# Side-chain preferences of an antibody Fv against a putative clostridial sigma factor

The surface that this antibody Fv covers on its target, a putative sigma factor from Clostridium, is largely helical. Acidic and basic side chains lie among a few hydrophobic ones, including a tryptophan, and adjoining loops complete the site. All structures and effects on binding described here are computed rather than measured.

Target sequence: MISQGKLIEGMLNDYIDLENSIKNLELDIEELENYYVGISSISMGEKSSHTYKINRPTENEVLSKEEKITRLRELKRSNEIRKERIDNALNVLSDNERDVIYFKYLKYRNKSWCFVAKQMDLSEAWVRRLRDKAIDKMIPIVYPGKNELSRKIISL

Starting Fv sequence: VH: EVQLVQSGAEVKKPGESLKISCKGSGYDFTKGSLGWVRQMPGKGLEWMGLIYFYRLSTEYSPSFQGQVTISADKSITTAYLQWSSLKASDTAMYYCARNNIDSEELLASWGQGTLVTVSS VL: DIVMTQTPLSSPVTLGQPASISCRSSQSLVGYTDNTELSWLQQRPGQPPRLLIYEVSNRASGVPDRFSGSGAGTDFTLKISRVEAEDVGVYYCMQDYDDPPTFGGGTKVEIK

The two are predicted to dock like this:
Amino acid sequence: MISQGKLIEGMLNDYIDLENSIKNLELDIEELENYYVGISSISMGEKSSHTYKINRPTENEVLSKEEKITRLRELKRSNEIRKERIDNALNVLSDNERDVIYFKYLKYRNKSWCFVAKQMDLSEAWVRRLRDKAIDKMIPIVYPGKNELSRKIISL
Amino acid sequence: EVQLVQSGAEVKKPGESLKISCKGSGYDFTKGSLGWVRQMPGKGLEWMGLIYFYRLSTEYSPSFQGQVTISADKSITTAYLQWSSLKASDTAMYYCARNNIDSEELLASWGQGTLVTVSS
Amino acid sequence: DIVMTQTPLSSPVTLGQPASISCRSSQSLVGYTDNTELSWLQQRPGQPPRLLIYEVSNRASGVPDRFSGSGAGTDFTLKISRVEAEDVGVYYCMQDYDDPPTFGGGTKVEIK
Repeated sequence: MISQGKLIEGMLNDYIDLENSIKNLELDIEELENYYVGISSISMGEKSSHTYKINRPTENEVLSKEEKITRLRELKRSNEIRKERIDNALNVLSDNERDVIYFKYLKYRNKSWCFVAKQMDLSEAWVRRLRDKAIDKMIPIVYPGKNELSRKIISL
Repeated sequence: EVQLVQSGAEVKKPGESLKISCKGSGYDFTKGSLGWVRQMPGKGLEWMGLIYFYRLSTEYSPSFQGQVTISADKSITTAYLQWSSLKASDTAMYYCARNNIDSEELLASWGQGTLVTVSS
Repeated sequence: DIVMTQTPLSSPVTLGQPASISCRSSQSLVGYTDNTELSWLQQRPGQPPRLLIYEVSNRASGVPDRFSGSGAGTDFTLKISRVEAEDVGVYYCMQDYDDPPTFGGGTKVEIK
């Protein structure tokens, strides 16, 4: 069973990808909304064309553009909610705890503890310690036992 | 050799202000953090708070939030603990202590202590 | 706040004999990376505290090997294998797992 702390660290490791996913989903939605506005059909030298039936889909394999846009918006909002939960948890951290999380996970991927320690003029041990304290503080914000009623409502 | 040298003993009256100091030497004092610990007469140790030299940010124990001010001057390698208005209950020994920046040792070096006596 | 409870309050010991000091935390001190932020300090009469043990069992620089720490979770022990005259003083455990850091009430070691 994965601890809540490891789940939060996983979310932090994925934060940049989550931000990029939200941006890309917004672009995907915009592309679909605007694509057919610019389409025009030009027939040149063409008589009545042969109509070929394109019998492609079984009954649930093709989505309308409206359905695709709706699914993309739902995915975008889901990712926004995940990002917002992380952002809310960051607000309860001390300035130094937040800076460790920022340099380690949020600004760049794969930065070493040596890099983080150098940015903050602290030892590697101390920055790991601040990271551990930060994650422990984030747990009750991301996974709130106090708000069990709201979670029960959502699960209904 | 790492040394933390604190300012001398103080005898004060209630309502007076006070600023005591802790000067570091023997390594790059401007790296890491420095904490303050109170020991009331005949009592144990109490954590007051600390200052990180990165951004000069401070963190206080809830019992001391708003009661004291922790600050530092990196140019003279000195940290400070300050009261705007002393109370008789502030009578205590005050220690500064630092973490080892090369290891995981917490509170590896301690000052000699500053005795503060507040009486009418 | 995490409450740190030390026993005994006083430990009179014959020179050369072992001493054992217990520290119990009100909650587990095991952090996200399985580090345990439990330290032991020694305060000789009239002196500032001195770090003896950090992270449960690691001796600080310059600490004799007659001092050892052990424990896990909520229960921790400091042992002095052979008490010497210079070991007289008050011993404190300290946690820095959760804010604020807190200290045990102290155990006085004295020679009988």

Numbering is sequential along each chain. Binder residues are marked VH or VL, and unmarked residues belong to the target. Each step is compared with its parent, the best design up to that point.

## The light-chain loops and CDR-H2

The first step mutates VL aspartate 99 to arginine in CDR-L3. The aspartate forms salt bridges with Lys133 and Lys137, while lying near the like-charged Glu97. In this variant, predicted recognition of the target is poorer than in the parent, which is retained. No reliable bound arrangement emerges, but the charge reversal plausibly turns attraction to the lysines into repulsion.

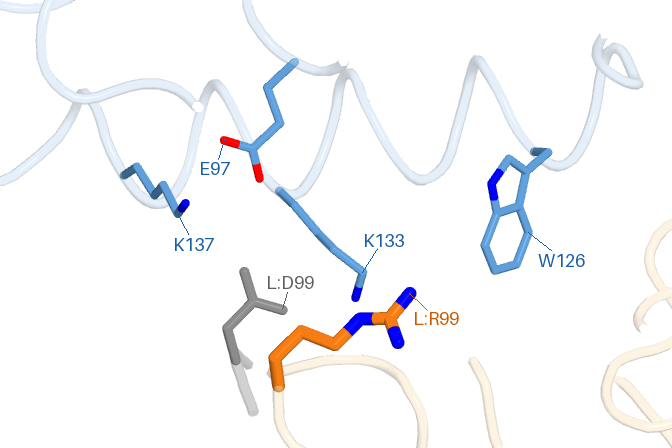
VL aspartate 99 (old side chain, gray) to arginine (new, orange), with target Glu97, Trp126, Lys133 and Lys137 in blue. These views use one predicted model apiece and draw its polar contacts as dashes; the text goes by what most predictions agree on, which may be fewer bonds.

The next step combines VL aspartate 99 to tyrosine, again replacing the lysines' partner, with VH serine 103 to leucine, where CDR-H3 grazes Ser123 and Ala125. The pair is predicted to weaken binding and is set aside. The modelled complex is uncertain; loss of the acidic group is a possible cause, although the leucine may contribute.

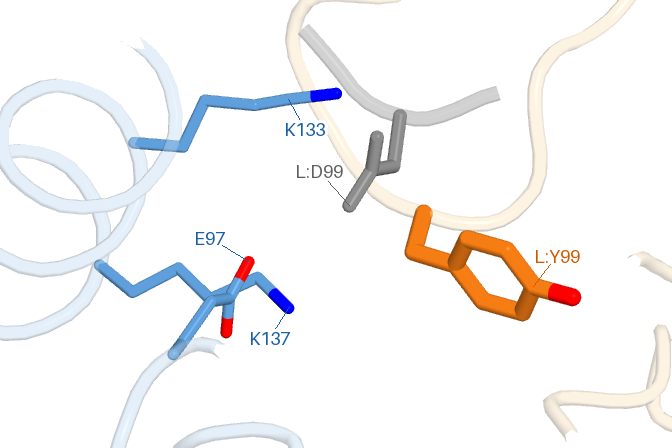
VL aspartate 99 to tyrosine, with target Glu97, Lys133 and Lys137.

VH tyrosine 54 to phenylalanine is then paired with VL tyrosine 32 to histidine. The former tyrosine, in CDR-H2, hydrogen-bonds to target Asp99 and rests against it and Met120. The latter, in CDR-L1, contacts Gly5, Lys6, Arg131, Asp132 and Ile135 and hydrogen-bonds to Glu9. With both mutations, the modelled complex appears about as stable as that of the parent, which stays. Phenylalanine meets Phe103, Gln119 and Met120, while histidine touches only Asp132. Either the lost contacts matter little or the mutations offset each other.

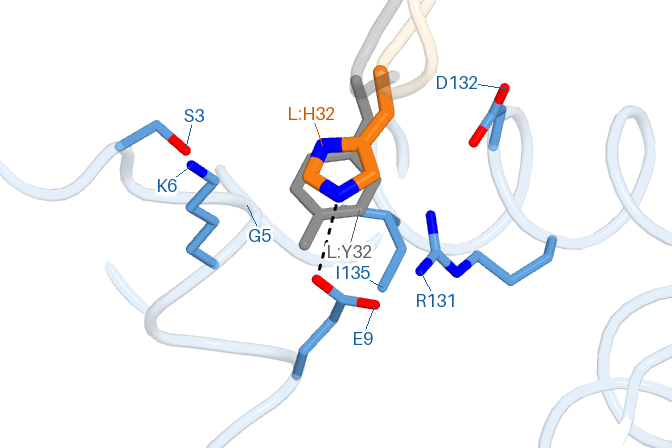
VL tyrosine 32 to histidine, with target Gly5, Lys6, Glu9, Arg131, Asp132 and Ile135.

VH serine 57 to tyrosine replaces a CDR-H2 residue that hydrogen-bonds to Asn96. The resulting Fv is expected to bind worse and is not kept. Its placement on the target is unresolved, though an aromatic ring may simply be too large for this polar site.

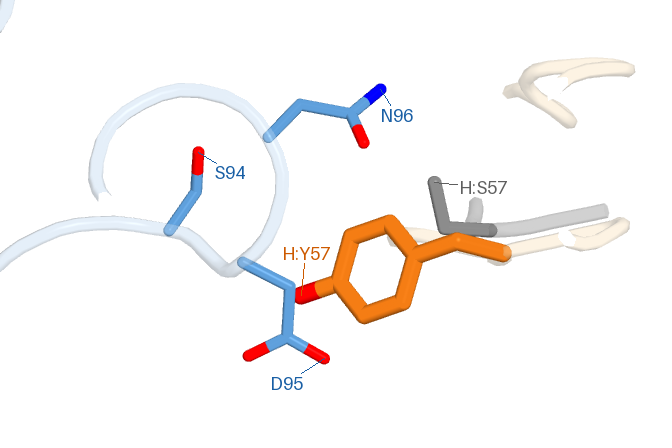
VH serine 57 to tyrosine, with target Ser94, Asp95 and Asn96.

VL glutamate 37 to leucine alters a CDR-L1 residue that lies against Arg129 and forms a salt bridge with it. The variant shows a gain in predicted affinity and becomes the parent. Leucine still contacts Arg129, and VL Asp96 gains a backbone hydrogen bond with Lys133. Since VL Asp96 also pairs with Arg129, the glutamate's charge may be dispensable, and leucine could cover the arginine's aliphatic stem without the cost of stripping water from a carboxylate.

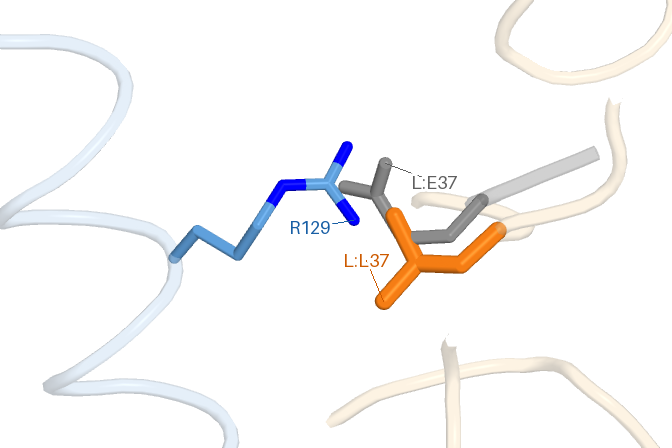
VL glutamate 37 to leucine, with target Arg129.

VH tyrosine 54 to leucine revisits the ring that hydrogen-bonds to target Asp99 and, in this parent, also contacts Gln119 and Met120. The mutation hardly moves predicted binding, so the parent stands. Leucine touches only Met120; elsewhere, VL Tyr32 loses its packing against Glu9 and VL Asp96 its backbone bond with Lys133. Hydrophobic contact with the methionine seems sufficient here, even without the hydroxyl.

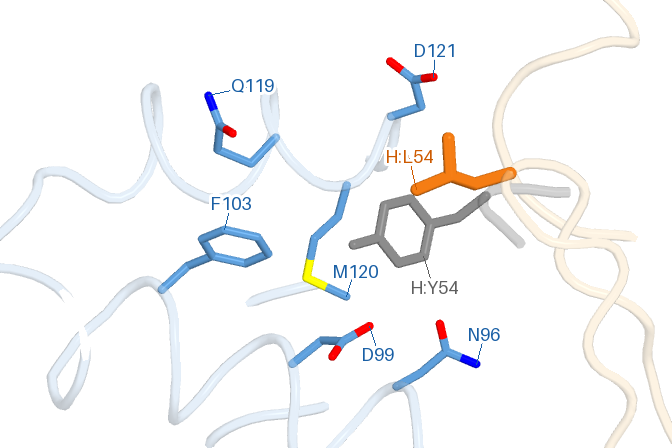
VH tyrosine 54 to leucine, with target Asp99, Phe103, Gln119 and Met120.

VL tyrosine 32 to arginine replaces the ring that links Gly5, Lys6 and Glu9 with Arg131, Asp132 and Ile135. Modelled recognition is poorer than in the parent, and the tyrosine stays. Arginine contacts Asp132 and Ile135 and forms a salt bridge with Asp136, but leaves the N-terminal helix. Because the histidine variant also gives up that helix without a net penalty, the cause may instead be a flexible cation near Lys6 and Arg131.

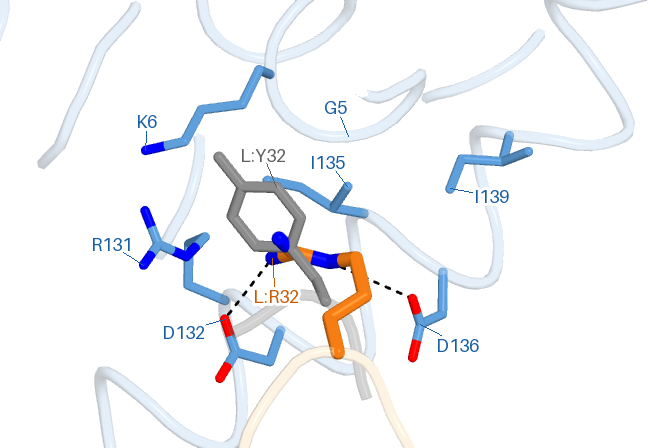
VL tyrosine 32 to arginine, with target Gly5, Lys6, Arg131, Asp132, Ile135 and Asp136.

## The heavy chain around Asp121 and Trp126

VH glycine 32 to leucine adds a side chain where the CDR-H1 backbone hydrogen-bonds to the backbone of Asp121. It leaves computed binding essentially unchanged and is not carried forward. Leucine makes no lasting target contact, but VH Lys31 gains a salt bridge with Asp121 and contact with Leu122, and VH Ser33 settles against Trp126. These gains may balance the lost backbone bond and the lost packing of VL Tyr32 against Glu9 and VL Leu37 against Arg129.

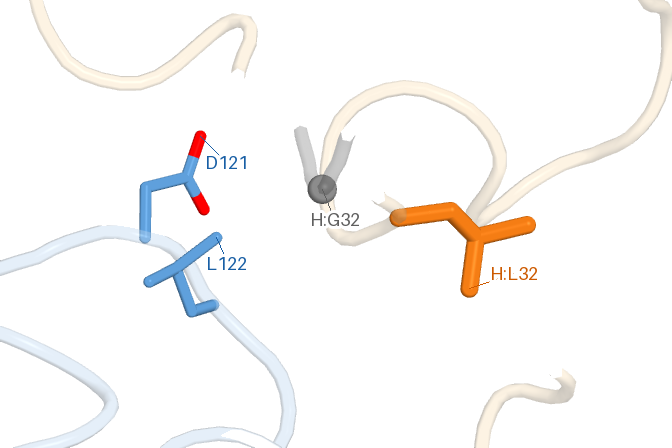
VH glycine 32 to leucine, with target Asp121 and Leu122.

VH serine 33 to arginine changes the neighbouring residue, which only brushes Trp126. Carrying this mutation, the modelled complex appears less stable, and the parent is retained. Arginine lies against Trp126 but brings its charge near Lys133, while VH Gly32 loses its bond to Asp121 and VH Tyr52 its packing against Trp126. Repulsion and displaced neighbours probably outweigh the added contact.

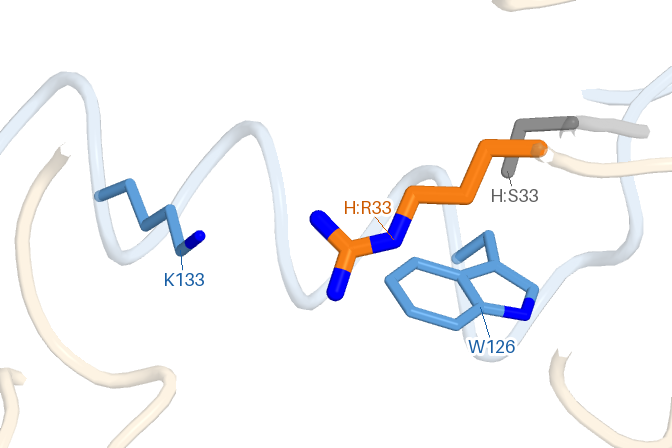
VH serine 33 to arginine, with target Trp126 and Lys133.

VH tyrosine 54 to isoleucine returns to the contact with target Asp99, Gln119 and Met120. This Fv is predicted to bind worse and is dropped. No dependable structure is available to explain why. Since leucine is tolerated, isoleucine's branching next to the backbone is a likelier cause than loss of the ring.

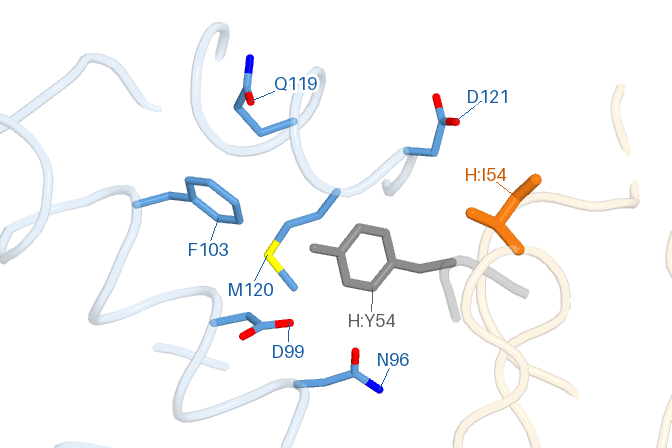
VH tyrosine 54 to isoleucine, with target Asp99, Phe103, Gln119 and Met120.

In CDR-H3, VH asparagine 100 to serine accompanies VH glutamate 104 to serine. The asparagine has no persistent target contact, whereas the glutamate touches Ala125 and forms a salt bridge with Arg128. The variant registers a gain in computed affinity and becomes the parent. VH Ser100 grazes Ser123, VH Ser104 makes a backbone hydrogen bond with Arg129, and VH Tyr52 gains a hydrogen bond to Trp126. Smaller side chains may let the loop seat better, although neither mutation can be credited alone.

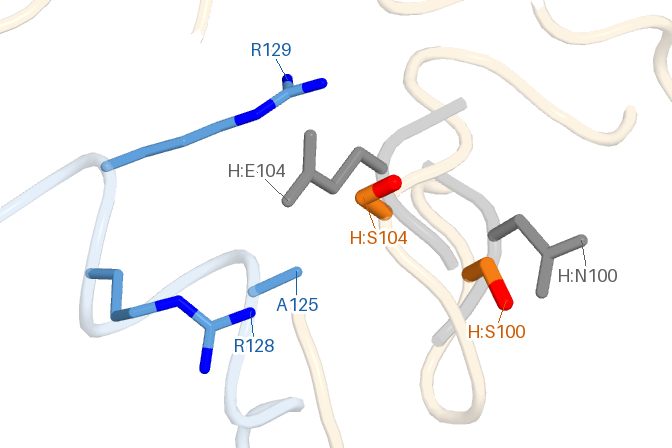
VH glutamate 104 to serine and VH asparagine 100 to serine, with target Ala125, Arg128 and Arg129.

## The helical face from Ala125 to Lys137 and its flanks

VL glycine 31 to threonine concerns a CDR-L1 position with no sustained target contact. The mutation improves predicted binding and is carried forward. Threonine rests against Asp132, and VL Tyr32 gains a hydrogen bond to Arg131 and a backbone bond with Asp136. VH Ser104 trades its Arg129 bond for contact with Ala125, VH Tyr52 loses packing against Trp126, and VL Asp99 loses its bridge to Lys133. Replacing a flexible glycine may steady the loop as well as extend its contact surface.

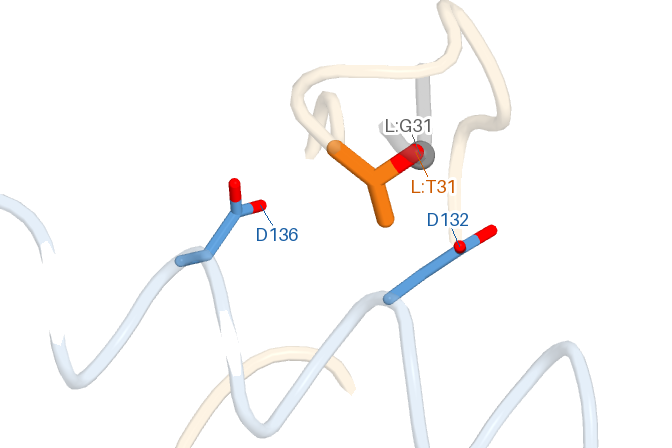
VL glycine 31 to threonine, with target Asp132 and Asp136.

VL aspartate 99 to glutamate lengthens the acid that now pairs with Lys137 near Glu97. Predicted recognition is about equal to that of the parent, which stays. Glutamate keeps both relationships, although VH Tyr52 loses contact with Leu130. Charge seems to matter more here than length.

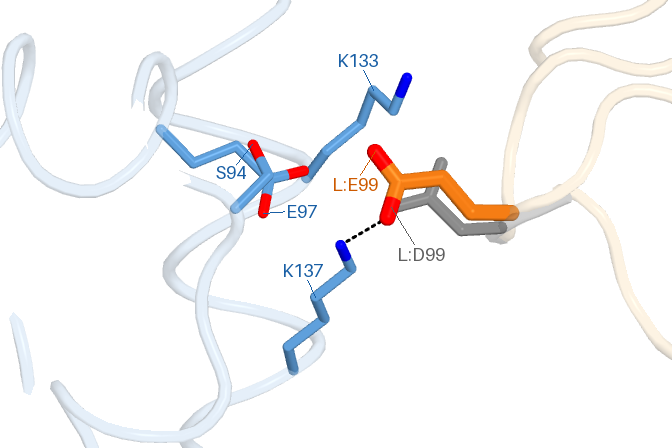
VL aspartate 99 to glutamate, with target Ser94, Glu97, Lys133 and Lys137.

VH leucine 106 to methionine changes a CDR-H3 residue lying against Trp126. It leaves modelled binding much as it is and is not adopted. Methionine keeps that contact, and VL Asp99 regains its bridge to Lys133. Either hydrophobic side chain apparently covers the indole adequately.

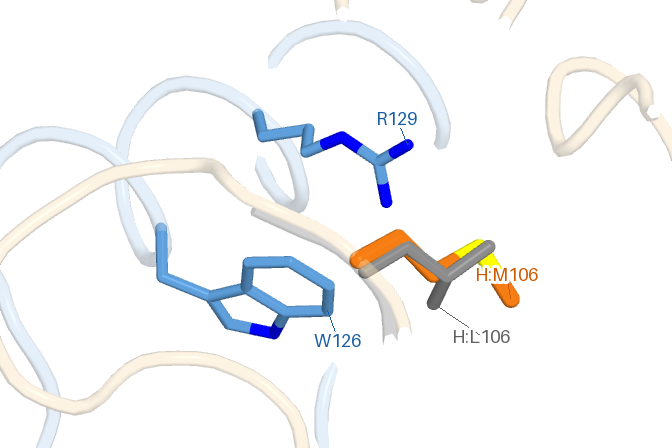
VH leucine 106 to methionine, with target Trp126 and Arg129.

VL leucine 37 to tryptophan enlarges a side chain that now contacts Arg129 and Lys133. The computed complex appears less stable than the parent's, so leucine is kept. Tryptophan touches only Arg129. VL Thr31 and VL Asn35 gain hydrogen bonds to Asp132, and VL Asp99 bridges to Lys133. However, VH Tyr52 loses its bond to Trp126, VH Ser104 its contact with Ala125, and VL Asp96 its backbone bond with Lys133. The bulky ring probably disturbs the fit of both chains.

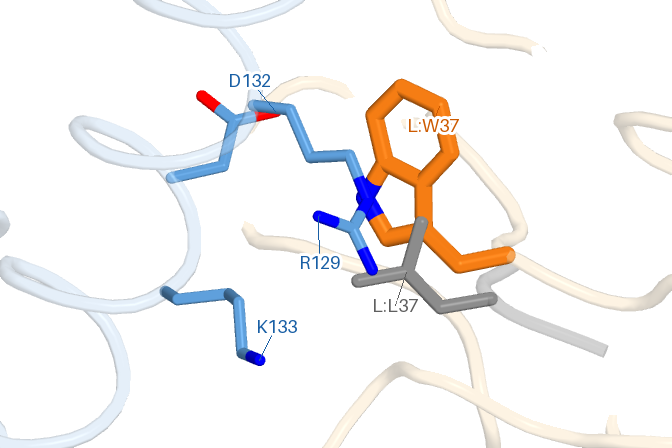
VL leucine 37 to tryptophan, with target Arg129, Asp132 and Lys133.

VH leucine 106 to isoleucine, at the Trp126 contact, is combined with VL aspartate 96 to leucine, where CDR-L3 forms salt bridges with Arg129 and Lys133. The Fv is expected to bind worse, and the parent stands. Isoleucine still meets Trp126, and the new leucine contacts Arg129 with a backbone hydrogen bond but cannot form salt bridges. Among other shifts, VL Asp99 regains Lys133, while VH Glu59 and VH Ser103 lose bonds to Asn96 and Ser123, respectively. The missing charge is the likelier cause, although it is not isolated.

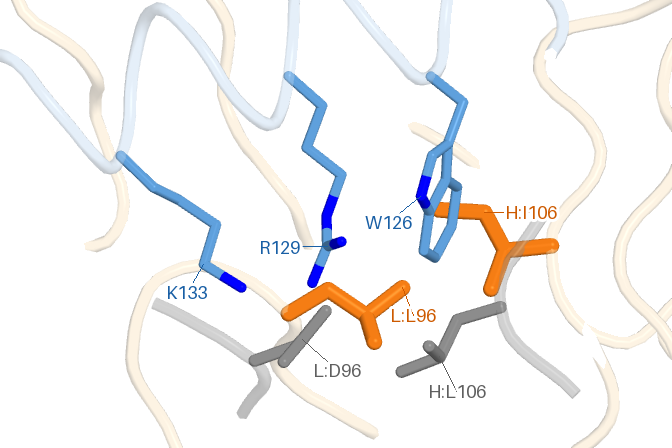
VL aspartate 96 to leucine and VH leucine 106 to isoleucine, with target Trp126, Arg129 and Lys133.

VH arginine 55 to asparagine is paired with VL tyrosine 32 to methionine. The CDR-H2 arginine forms a salt bridge with target Asp99, while the tyrosine packs broadly and hydrogen-bonds with Glu9, Arg131 and Asp136. The variant shows a loss in predicted affinity and is not kept. Asparagine bonds to Asn96, as VH Tyr54 now does, and methionine retains only Gly5, Asp132 and Ile135. Polar contacts gained elsewhere apparently fail to compensate, but either mutation could be responsible.

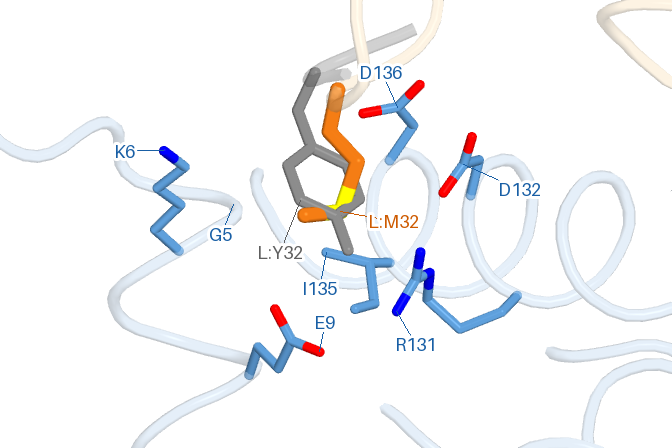
VL tyrosine 32 to methionine, with target Gly5, Glu9, Arg131, Asp132, Ile135 and Asp136.

## The interface as a whole

The best design of the series carries VH asparagine 100 to serine, VH glutamate 104 to serine, VL glycine 31 to threonine and VL glutamate 37 to leucine. It is predicted to bind far better than the starting Fv, and its interface is modelled with confidence.

Final Fv sequence: VH: EVQLVQSGAEVKKPGESLKISCKGSGYDFTKGSLGWVRQMPGKGLEWMGLIYFYRLSTEYSPSFQGQVTISADKSITTAYLQWSSLKASDTAMYYCARNSIDSSELLASWGQGTLVTVSS VL: DIVMTQTPLSSPVTLGQPASISCRSSQSLVTYTDNTLLSWLQQRPGQPPRLLIYEVSNRASGVPDRFSGSGAGTDFTLKISRVEAEDVGVYYCMQDYDDPPTFGGGTKVEIK

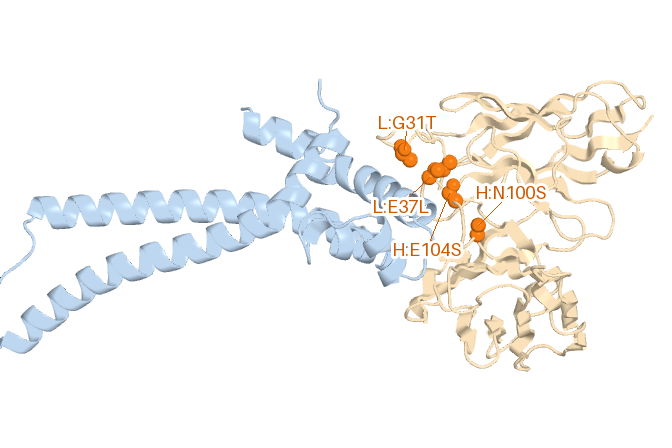
The final complex, with the target pale blue, the binder pale orange and side chains that differ from the start as orange spheres.

Against the target's basic stretch of Arg129, Lys133 and Lys137, the predictions favor an acid of either length at VL 99 and probably aspartate at VL 96. Charge pairing is not preferred everywhere, since leucine at VL 37 outperforms both glutamate and tryptophan. Near Asp132, they favor threonine over glycine at VL 31. Tyrosine at VL 32 makes the broadest contact, although histidine is tolerated in combination.

On the heavy chain, the predictions favor leucine or methionine at VH 106 against Trp126, serines together at VH 100 and VH 104, and tyrosine, leucine or probably phenylalanine at VH 54 against Met120. VH Tyr52, VH Arg55, VH Ser57 and VH Glu59 supply polar contacts to Trp126 and the patch from Ser94 to target Asp99, though among these only the serine is varied alone. The predictions disfavor arginine at VH 33, VL 32 and VL 99, all near basic target residues, as well as isoleucine at VH 54 and large aromatic rings at VH 57 and VL 37.